Researcher: The surface to cover is a largely hydrophobic patch of loops and neighbouring helices on the tail fiber assembly protein of Plesiomonas shigelloides.

Target: MQNLKNFKRYEPVRSSNNDILLRNGVLFFISENGDDWYESQKSFKADTLKIAYDEKGIIRSISSDVSTLYPDGLSIAEIPNTTANRRADISGEWCFNGVEVVKRKYSSIELQEQGEQEKQKRIDDAIQSVSLLQLKLQAGRKLTAVEMERLNKTLDYIDSVSSVDVTVSPIIWPPLLEL

Starting 77-residue minibinder: MNEDAIIHVKINGQPIFIALPSLLEVLEEAYGEEAVEKLIDAVESGEFEYDLSKAEPVKEFKSFEELFEYVEEADNQ

Predicted structure:
């Protein structure tokens, strides 16, 4: 299983084998260990998945045909073409750890930021759901008993969401608001 | 035009990447400025676009001459 790291553009020494490519502006790439990209493609197995990953291990490209991958600034590896490995995609949520594809792990700070964003989204959605009732109150109108109950349930939900501790794992959210 | 544009094609079965400025220079020398404009139009219409997310088969030619003839003869409006 190949794992060729940190390809960069380079200019090879001109030879009879590469002259026509160089004359026509073909880009060449070399790994940190000195592997030429076009020559190294021959070392990949036909029946594997090929992945391009960045310096953080995040998967940026996947193909069954290694020759289609653009290697500049990336590392290229092959992994077994299994159902488990085919779960990986290029969403930025998948990493290569040097052995296998894994879900990307987030730092504690990143997880807290995601929790704060979810908290704010839940609050905003709840406020939006009663925006007409808020307008009625601002205009000095009275709410019906049903409208007042809905407003109070929504405010109670907002209070519950606002108090959620986003520093714990897993974060425990109040049930989504129902009426 | 994006000067960093990368052209992804197969030449004689080998997928390769070509810097757009280099190919424009070669094409101009061989076929003149009209062919250069046709290549620019083809690139702008997405004919040779490389998309890292797709990793799809590229256009294929038997030679660079076939590629140049395709560009020169192409109706790439």
């Amino acid at each position: 299983m190949q794992n060729l790291k940190n390809f960069k553009r380079y200019e090879p020494v001109r030879s009879s084998n590469n002259d026509i490519l160089l004359r026509n502006g073909v880009l060449f790439f070399i790994s940190e260990n000195g592997d030429d990209w076009y020559e190294s493609q021959k070392s990949f197995k036909a029946d594997t998945l090929k992945i391009a990953y960045d310096e953080k291990g995040i998967i940026r490209s996947i193909s069954s045909d290694v020759s289609t991958l653009y290697p500049d600034g990336l590392s290229i590896a092959e992994i077994p073409n299994t159902t488990a490995n085919r779960r990986a995609d290029i969403s930025g949520e998948w990493c290569f750890n040097g052995v296998e594809v894994v879900k990307r792990k987030y730092s504690s700070i990143e997880l807290q930021e995601q929790g704060e964003q979810e908290k704010q989204k839940r609050i905003d959605d709840a406020i939006q759901s009663v925006s007409l009732l808020q307008l009625k109150l601002q205009a000095g109108r009275k709410l019906t008993a049903v409208e007042m109950e809905r407003l109070n349930k929504t405010l109670d939900y907002i209070d519950s969401v606002s108090s959620v501790d986003v520093t714990v794992s897993p974060i425990i959210w109040p049930p989504l608001l129902e009426l | 035009m994006n000067e960093d544009a990368i052209i992804h094609v197969k030449i004689n079965g080998q997928p390769i990447f070509i810097a757009l400025p280099s190919l424009l220079e070669v094409l101009e020398e061989a076929y003149g400025e009209e062919a250069v404009e046709k290549l620019i139009d083809a690139v702008e219409s997405g004919e040779f676009e490389y998309d890292l997310s797709k990793a799809e088969p590229v256009k294929e030619f038997k030679s660079f001459e076939e590629l140049f003839e395709y560009v020169e003869e192409a109706d790439n409006q």

Modeller: Every structure and binding outcome here is a computed prediction, with no assay behind it. The binder's second strand pairs with a target loop, F17 and A19 making backbone hydrogen bonds to target L27 and G25.

Researcher: Round one is S22F/A55M/F64L. Binder S22 grazes target G25, A55 grazes target I62, S63 and T68, and F64, in the third helix, rests on target L21, N24 and V26. Should I expect a boost in binding?

Modeller: No, expect a steep decline. No reliable pose emerges, and the three edits' effects cannot be separated.

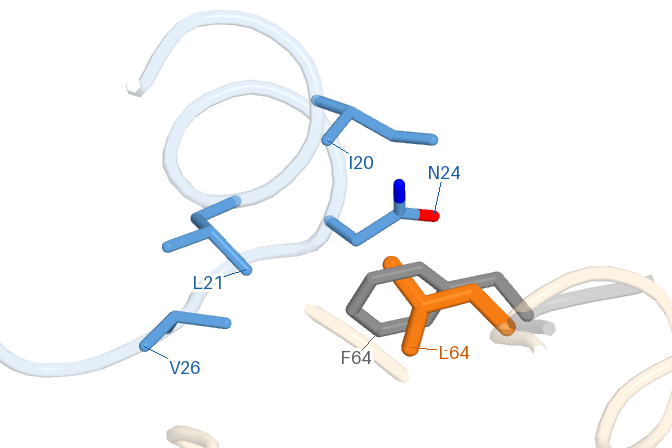
F64L overlaid on the earlier pose, with the old side chain gray, the new orange, and target I20, L21, N24 and V26 blue. The close-ups each come from a single predicted structure, whose polar contacts are dashed; the text goes by what most predictions agree on, which may be fewer bonds.

Researcher: Binder F17 lies against target L27, L69 and Y70. If F17L were built, would it beat the current lead?

Modeller: Probably not; it would fall far short. L17 keeps the strand pairing and touches target F29, Y38 and Y70, but not L69. Leucine likely fills this hydrophobic site less fully than a ring.

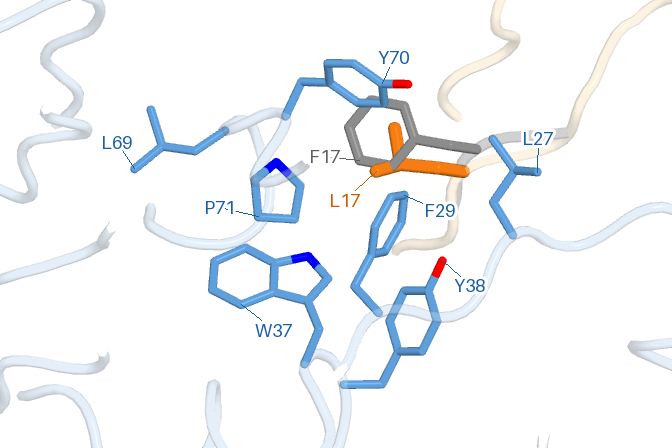
F17L among target L27, F29, Y38, L69 and Y70.

Researcher: Binder Q14 skims target Y38 and Q41, while L23 and F68 skim target N24. Does Q14T/L23H/F68L give the target a stronger partner?

Modeller: No, a much weaker one is predicted. H23 hydrogen-bonds to target G25 and binder D4 forms a salt bridge with target R9, but A19 loses its backbone bond and F64 leaves target L21. Those losses may outweigh the gains.

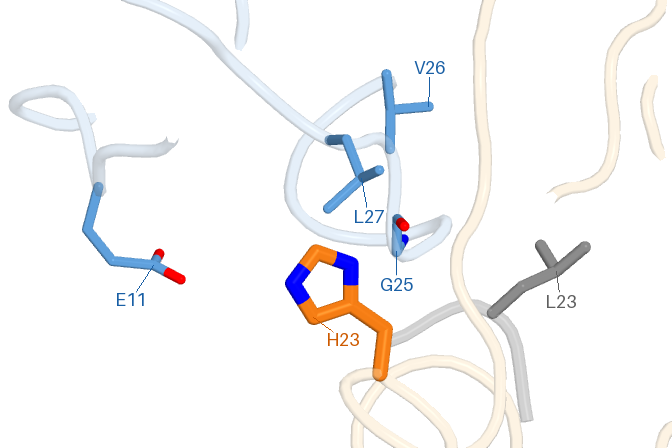
L23H near target G25, V26 and L27, with the old binder overlaid on the new pose.

Researcher: Characterise the effect of F64T, replacing the ring that covers target L21, N24 and V26.

Modeller: Very unfavourable: predicted binding suffers, with no dependable pose. Threonine is probably too small and polar to cover that patch.

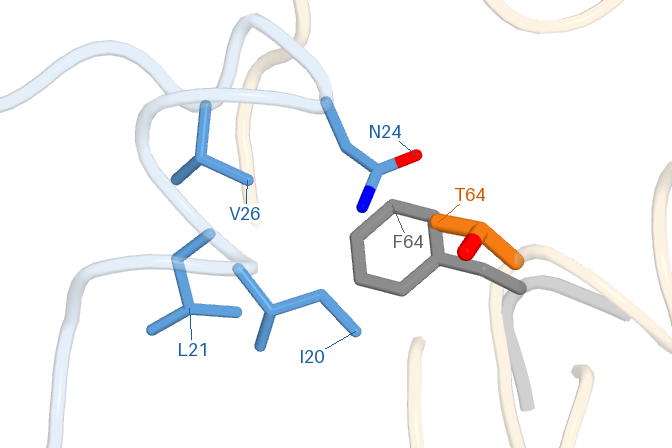
F64T beside target I20, L21, N24 and V26.

Researcher: Judge S22T/Y50I/F64R. Besides S22 near target G25 and F64 on its patch, it changes loop residue Y50, which leans on target Y70 and hydrogen-bonds to the backbone of target T68 and Y70. Does binding drop?

Modeller: Yes, predicted binding drops sharply, and the binder cannot be placed with confidence. Losing F64 could suffice, though the other edits may contribute.

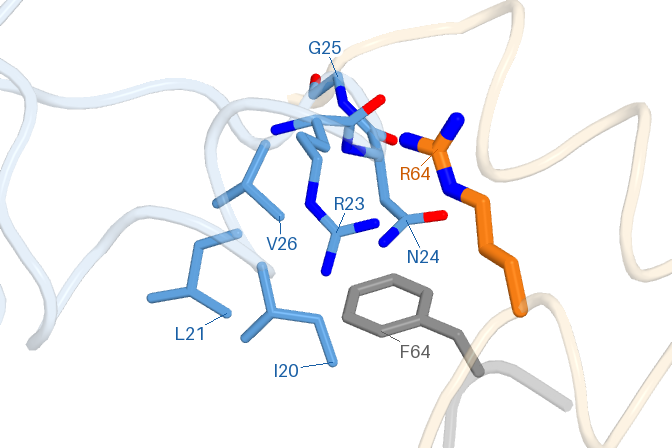
F64R overlaid on the earlier pose, near target L21, R23, N24 and V26.

Researcher: Rate F64K for affinity: positive, negative or null? It again removes the ring from target L21, N24 and V26.

Modeller: Strongly negative, most likely, with no trustworthy pose. Lysine has length, but its flexible, charged chain seems a poor substitute for a flat nonpolar face.

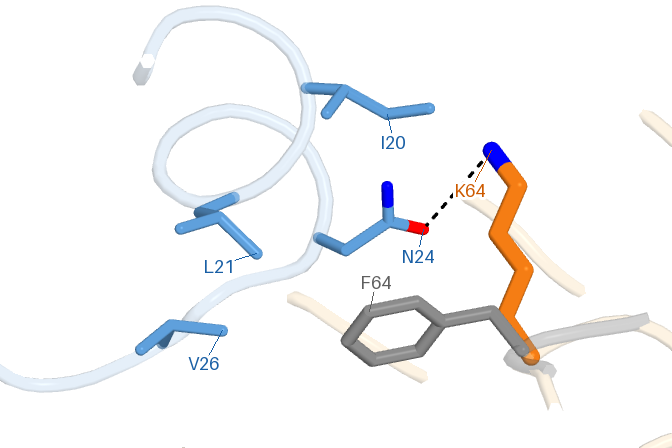
F64K beside target I20, L21, N24 and V26.

Researcher: Binder P15, in the second strand, sits against target S67. Should I expect P15T to boost binding?

Modeller: Yes, a boost is likely, and this becomes the current lead. T15 keeps the contact and adds a hydrogen bond to target S67, plausibly the source of the gain, since proline has no donor.

Other contacts shift too. Binder Q14 now hydrogen-bonds to target Q41, F17 meets target F29 and Y38, F64 covers target I20, L21 and N24, and Y50 has no lasting contact.

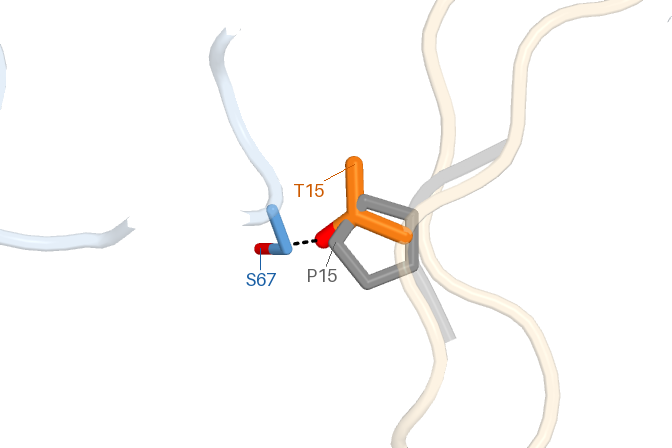
P15T next to target S67.

Researcher: Binder F17 fits against target F29, L69 and Y70, F64 covers its patch, and F68 brushes target N24. Would F17M/F64H/F68I, if built, beat the current lead?

Modeller: Probably not; it would fall well short. The pose becomes uncertain, perhaps because two separate hydrophobic sites lose their phenylalanines together.

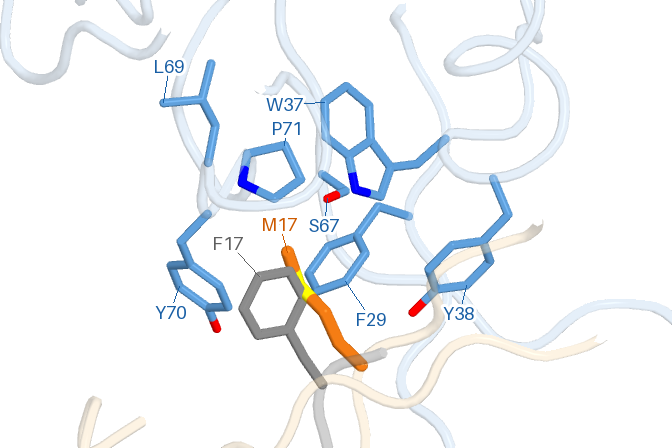
F17M among target F29, Y38, L69 and Y70.

Researcher: Binder H8 just reaches target T68, L52 just reaches target S61, and Y50 holds nothing steadily. Does H8S/Y50F/L52T make a stronger partner?

Modeller: No, an equivalent one is predicted, so the edits are not kept. F50 and T52 both settle against target Y70. These positions appear tolerant, and added contact need not bring a gain.

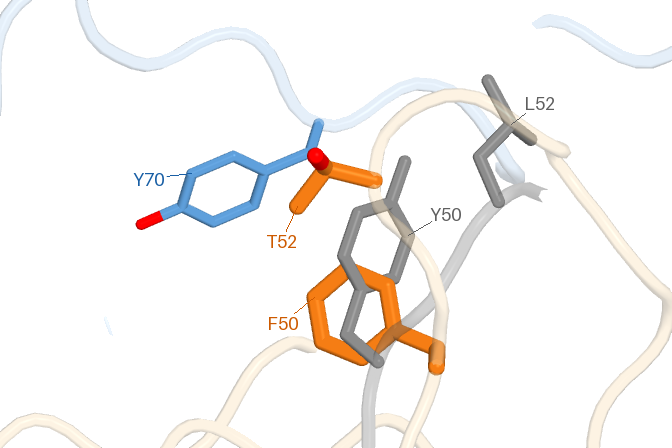
L52T and Y50F by target Y70, with the old binder overlaid on the new pose.

Researcher: Characterise I6Y/Y50V/F64D. Binder I6, in the first strand, touches target L27 and Y70, Y50 is unengaged, and F64 covers target I20, L21 and N24.

Modeller: Unfavourable: modelled binding suffers badly, leaving no convincing pose. A carboxylate facing hydrophobic side chains is a likely cause, so this says little about I6Y itself.

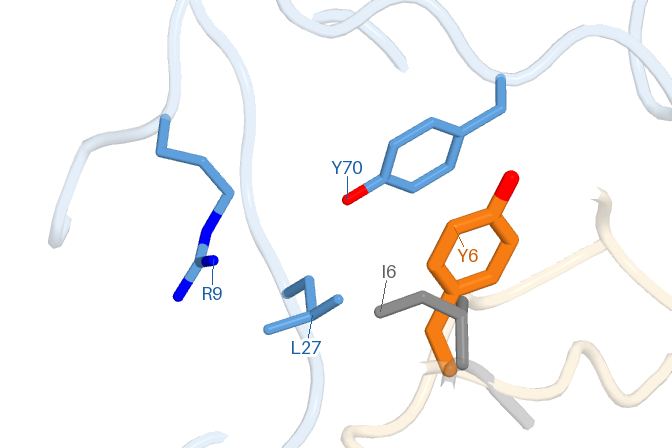
I6Y near target R9, L27 and Y70.

Researcher: Judge Q14E/L52M/F68M. Binder Q14 hydrogen-bonds to target Q41, while L52 and F68 graze target S61 and N24, respectively. Does binding drop?

Modeller: Yes, a large drop is predicted. M52 rests on target Y70 and M68 on target N24, but E14 scarcely reaches target Q41. The lost hydrogen bond or new charge may matter, though the contacts don't explain so large a fall.

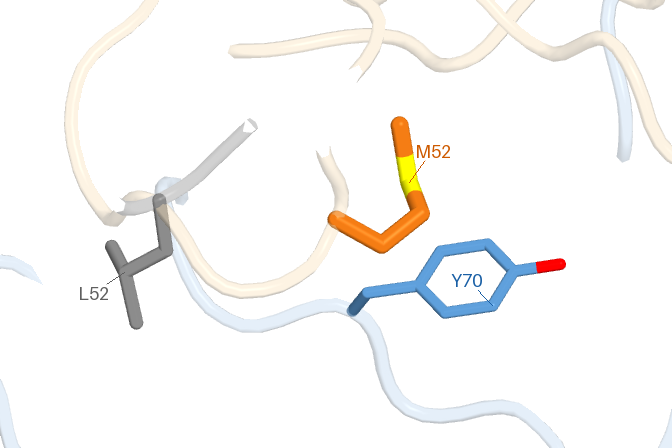
L52M by target Y70, with the old binder overlaid on the new pose.

Researcher: Rate H8S/F17D/A19F for affinity. Binder H8 skims target T68, F17 lies against target F29, L69 and Y70, and A19 touches target L27.

Modeller: Strongly negative, most likely. Both strand-pairing bonds survive and F19 still meets target L27, but D17 loses target F29, Y38 and L69. Backbone pairing apparently cannot make up for unsuitable side chains.

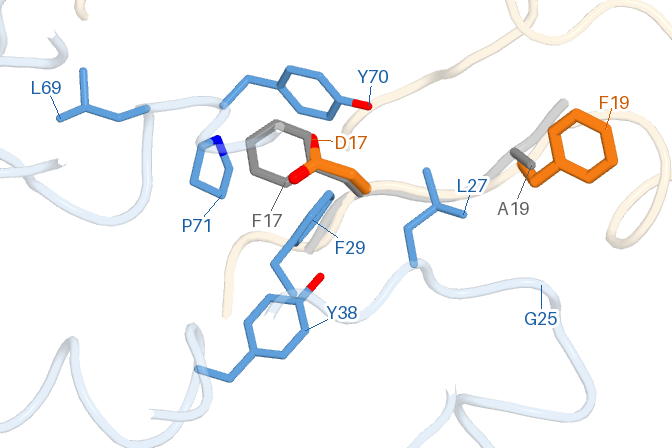
F17D and A19F with target G25, L27, F29, L69 and Y70.

Researcher: Binder I16, on the pairing strand, contacts target V26 and Y38. Should I expect I16R to boost binding?

Modeller: No, expect no change, and the current lead stays. R16 keeps both contacts and reaches target L21. Its aliphatic stem probably stands in for isoleucine.

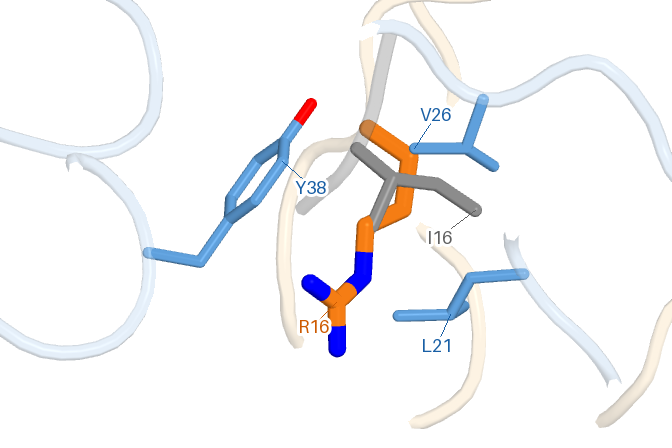
I16R with target L21, V26 and Y38.

Researcher: Assuming F64S were built, taking the ring off target I20, L21 and N24, would it beat the current lead?

Modeller: Probably not; it would trail by a wide margin. As with threonine and lysine, no credible pose remains. Serine presumably leaves the patch uncovered.

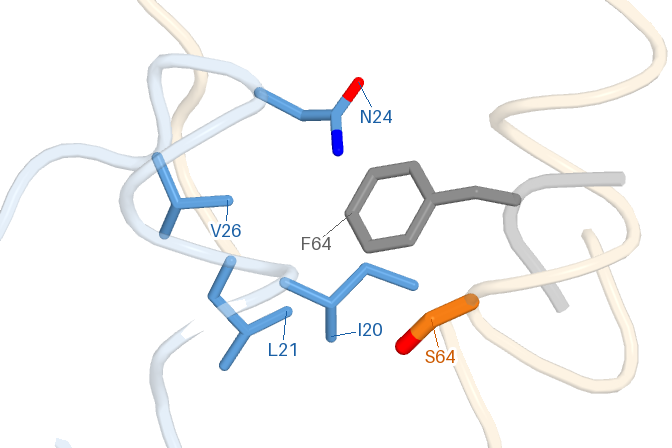
F64S beside target I20, L21, N24 and V26.

Researcher: Binder T15 hydrogen-bonds to target S67, I18 rests on target G25, and L52 brushes target S61. Does T15I/I18V/L52W give a stronger partner?

Modeller: No, a weaker one is expected. V18 still touches target G25, and W52 engages target S61 and Y70. I15 lies against target S67 and T68 without the hydrogen bond, which fits a useful role for threonine's hydroxyl but does not isolate it.

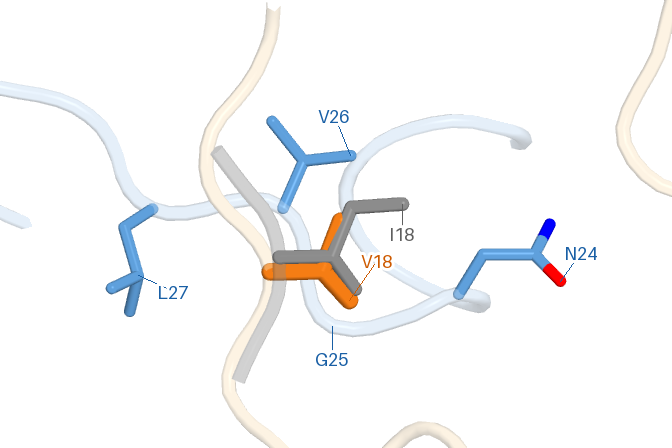
I18V near target N24, G25, V26 and L27.

Researcher: Characterise I6E/F17Y/F64A. Binder I6 touches target L27 and Y70, F17 meets target F29, L69 and Y70, and F64 covers target I20, L21 and N24.

Modeller: Very unfavourable: computed binding suffers, and the pose shifts. E6 forms a salt bridge with target R9 and Y17 hydrogen-bonds to the backbone of target L69, but A64 hardly reaches target L21 and Q14 loses its bond to target Q41. The new polar contacts seemingly cannot repay the lost packing.

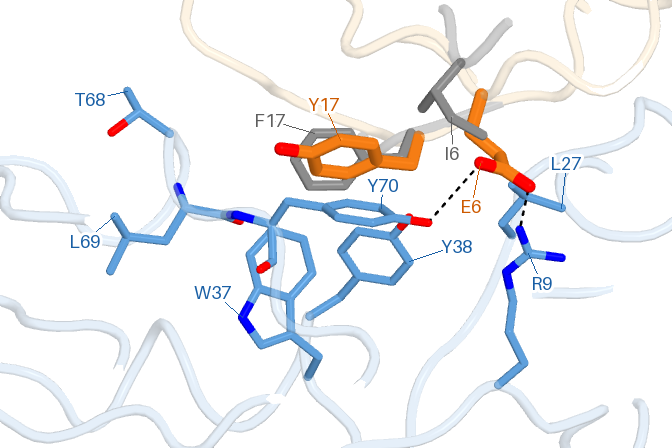
F17Y and I6E with target R9, L27, Y38, L69 and Y70.

Researcher: Judge I16V/S22P/Y50Q. Binder I16 contacts target V26 and Y38, S22 in the first helix grazes target G25, and Y50 has no stable partner. Does binding drop?

Modeller: No, predicted binding climbs, making this the current lead. P22 sits against target G25, V16 keeps target V26, and Q50 stays free. Positions 16 and 17 both lose target Y38. Proline may steady the helix's start while improving the fit, but no single edit can take the credit.

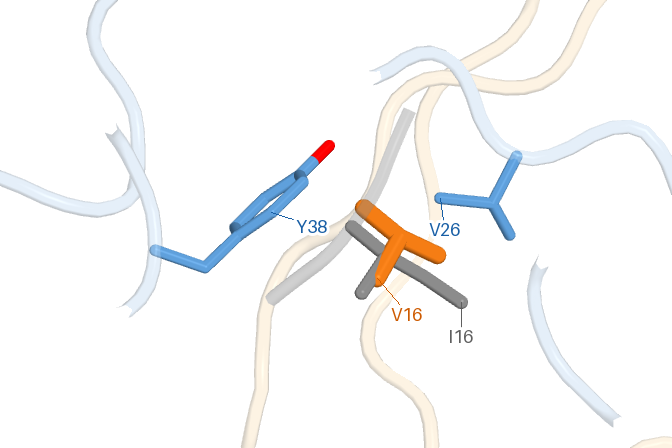
I16V with target V26 and Y38.

Researcher: Which design is best overall?

Modeller: The one carrying P15T/I16V/S22P/Y50Q, predicted to bind far better than the start, with a confidently modelled interface.

Final sequence: MNEDAIIHVKINGQTVFIALPPLLEVLEEAYGEEAVEKLIDAVESGEFEQDLSKAEPVKEFKSFEELFEYVEEADNQ

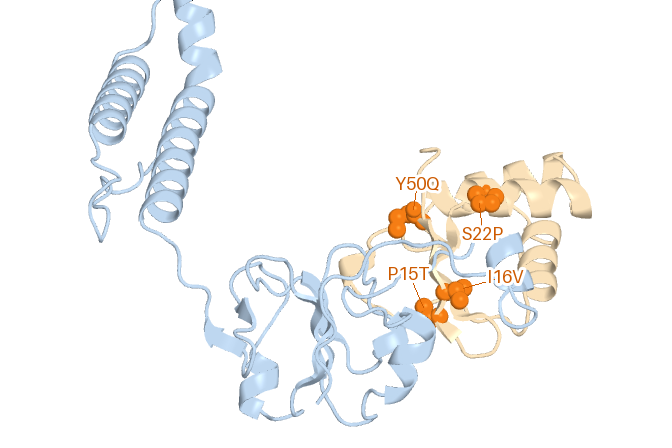
The final complex, target pale blue and binder pale orange, with side chains that differ from the start as orange spheres.

Researcher: What does this target want from a binder?

Modeller: The predictions favour a strand paired with target G25 and L27, supported by two phenylalanines: binder F17 against target F29, L69 and Y70, and F64 over target I20, L21 and N24. Every variant replacing either fares far worse.

They also favour a small hydrogen-bonding residue at binder position 15, facing target S67. The best design keeps Q14 bonded to target Q41, with nonpolar I6, V16, I18, A19 and P22 along the target's G25 to L27 loop, though their separate contributions are less certain. Binder positions 16 and 50 allow some variety.

Avoid shrinking either phenylalanine or making those positions polar or charged, and don't expect salt bridges elsewhere to compensate for lost packing or strand pairing.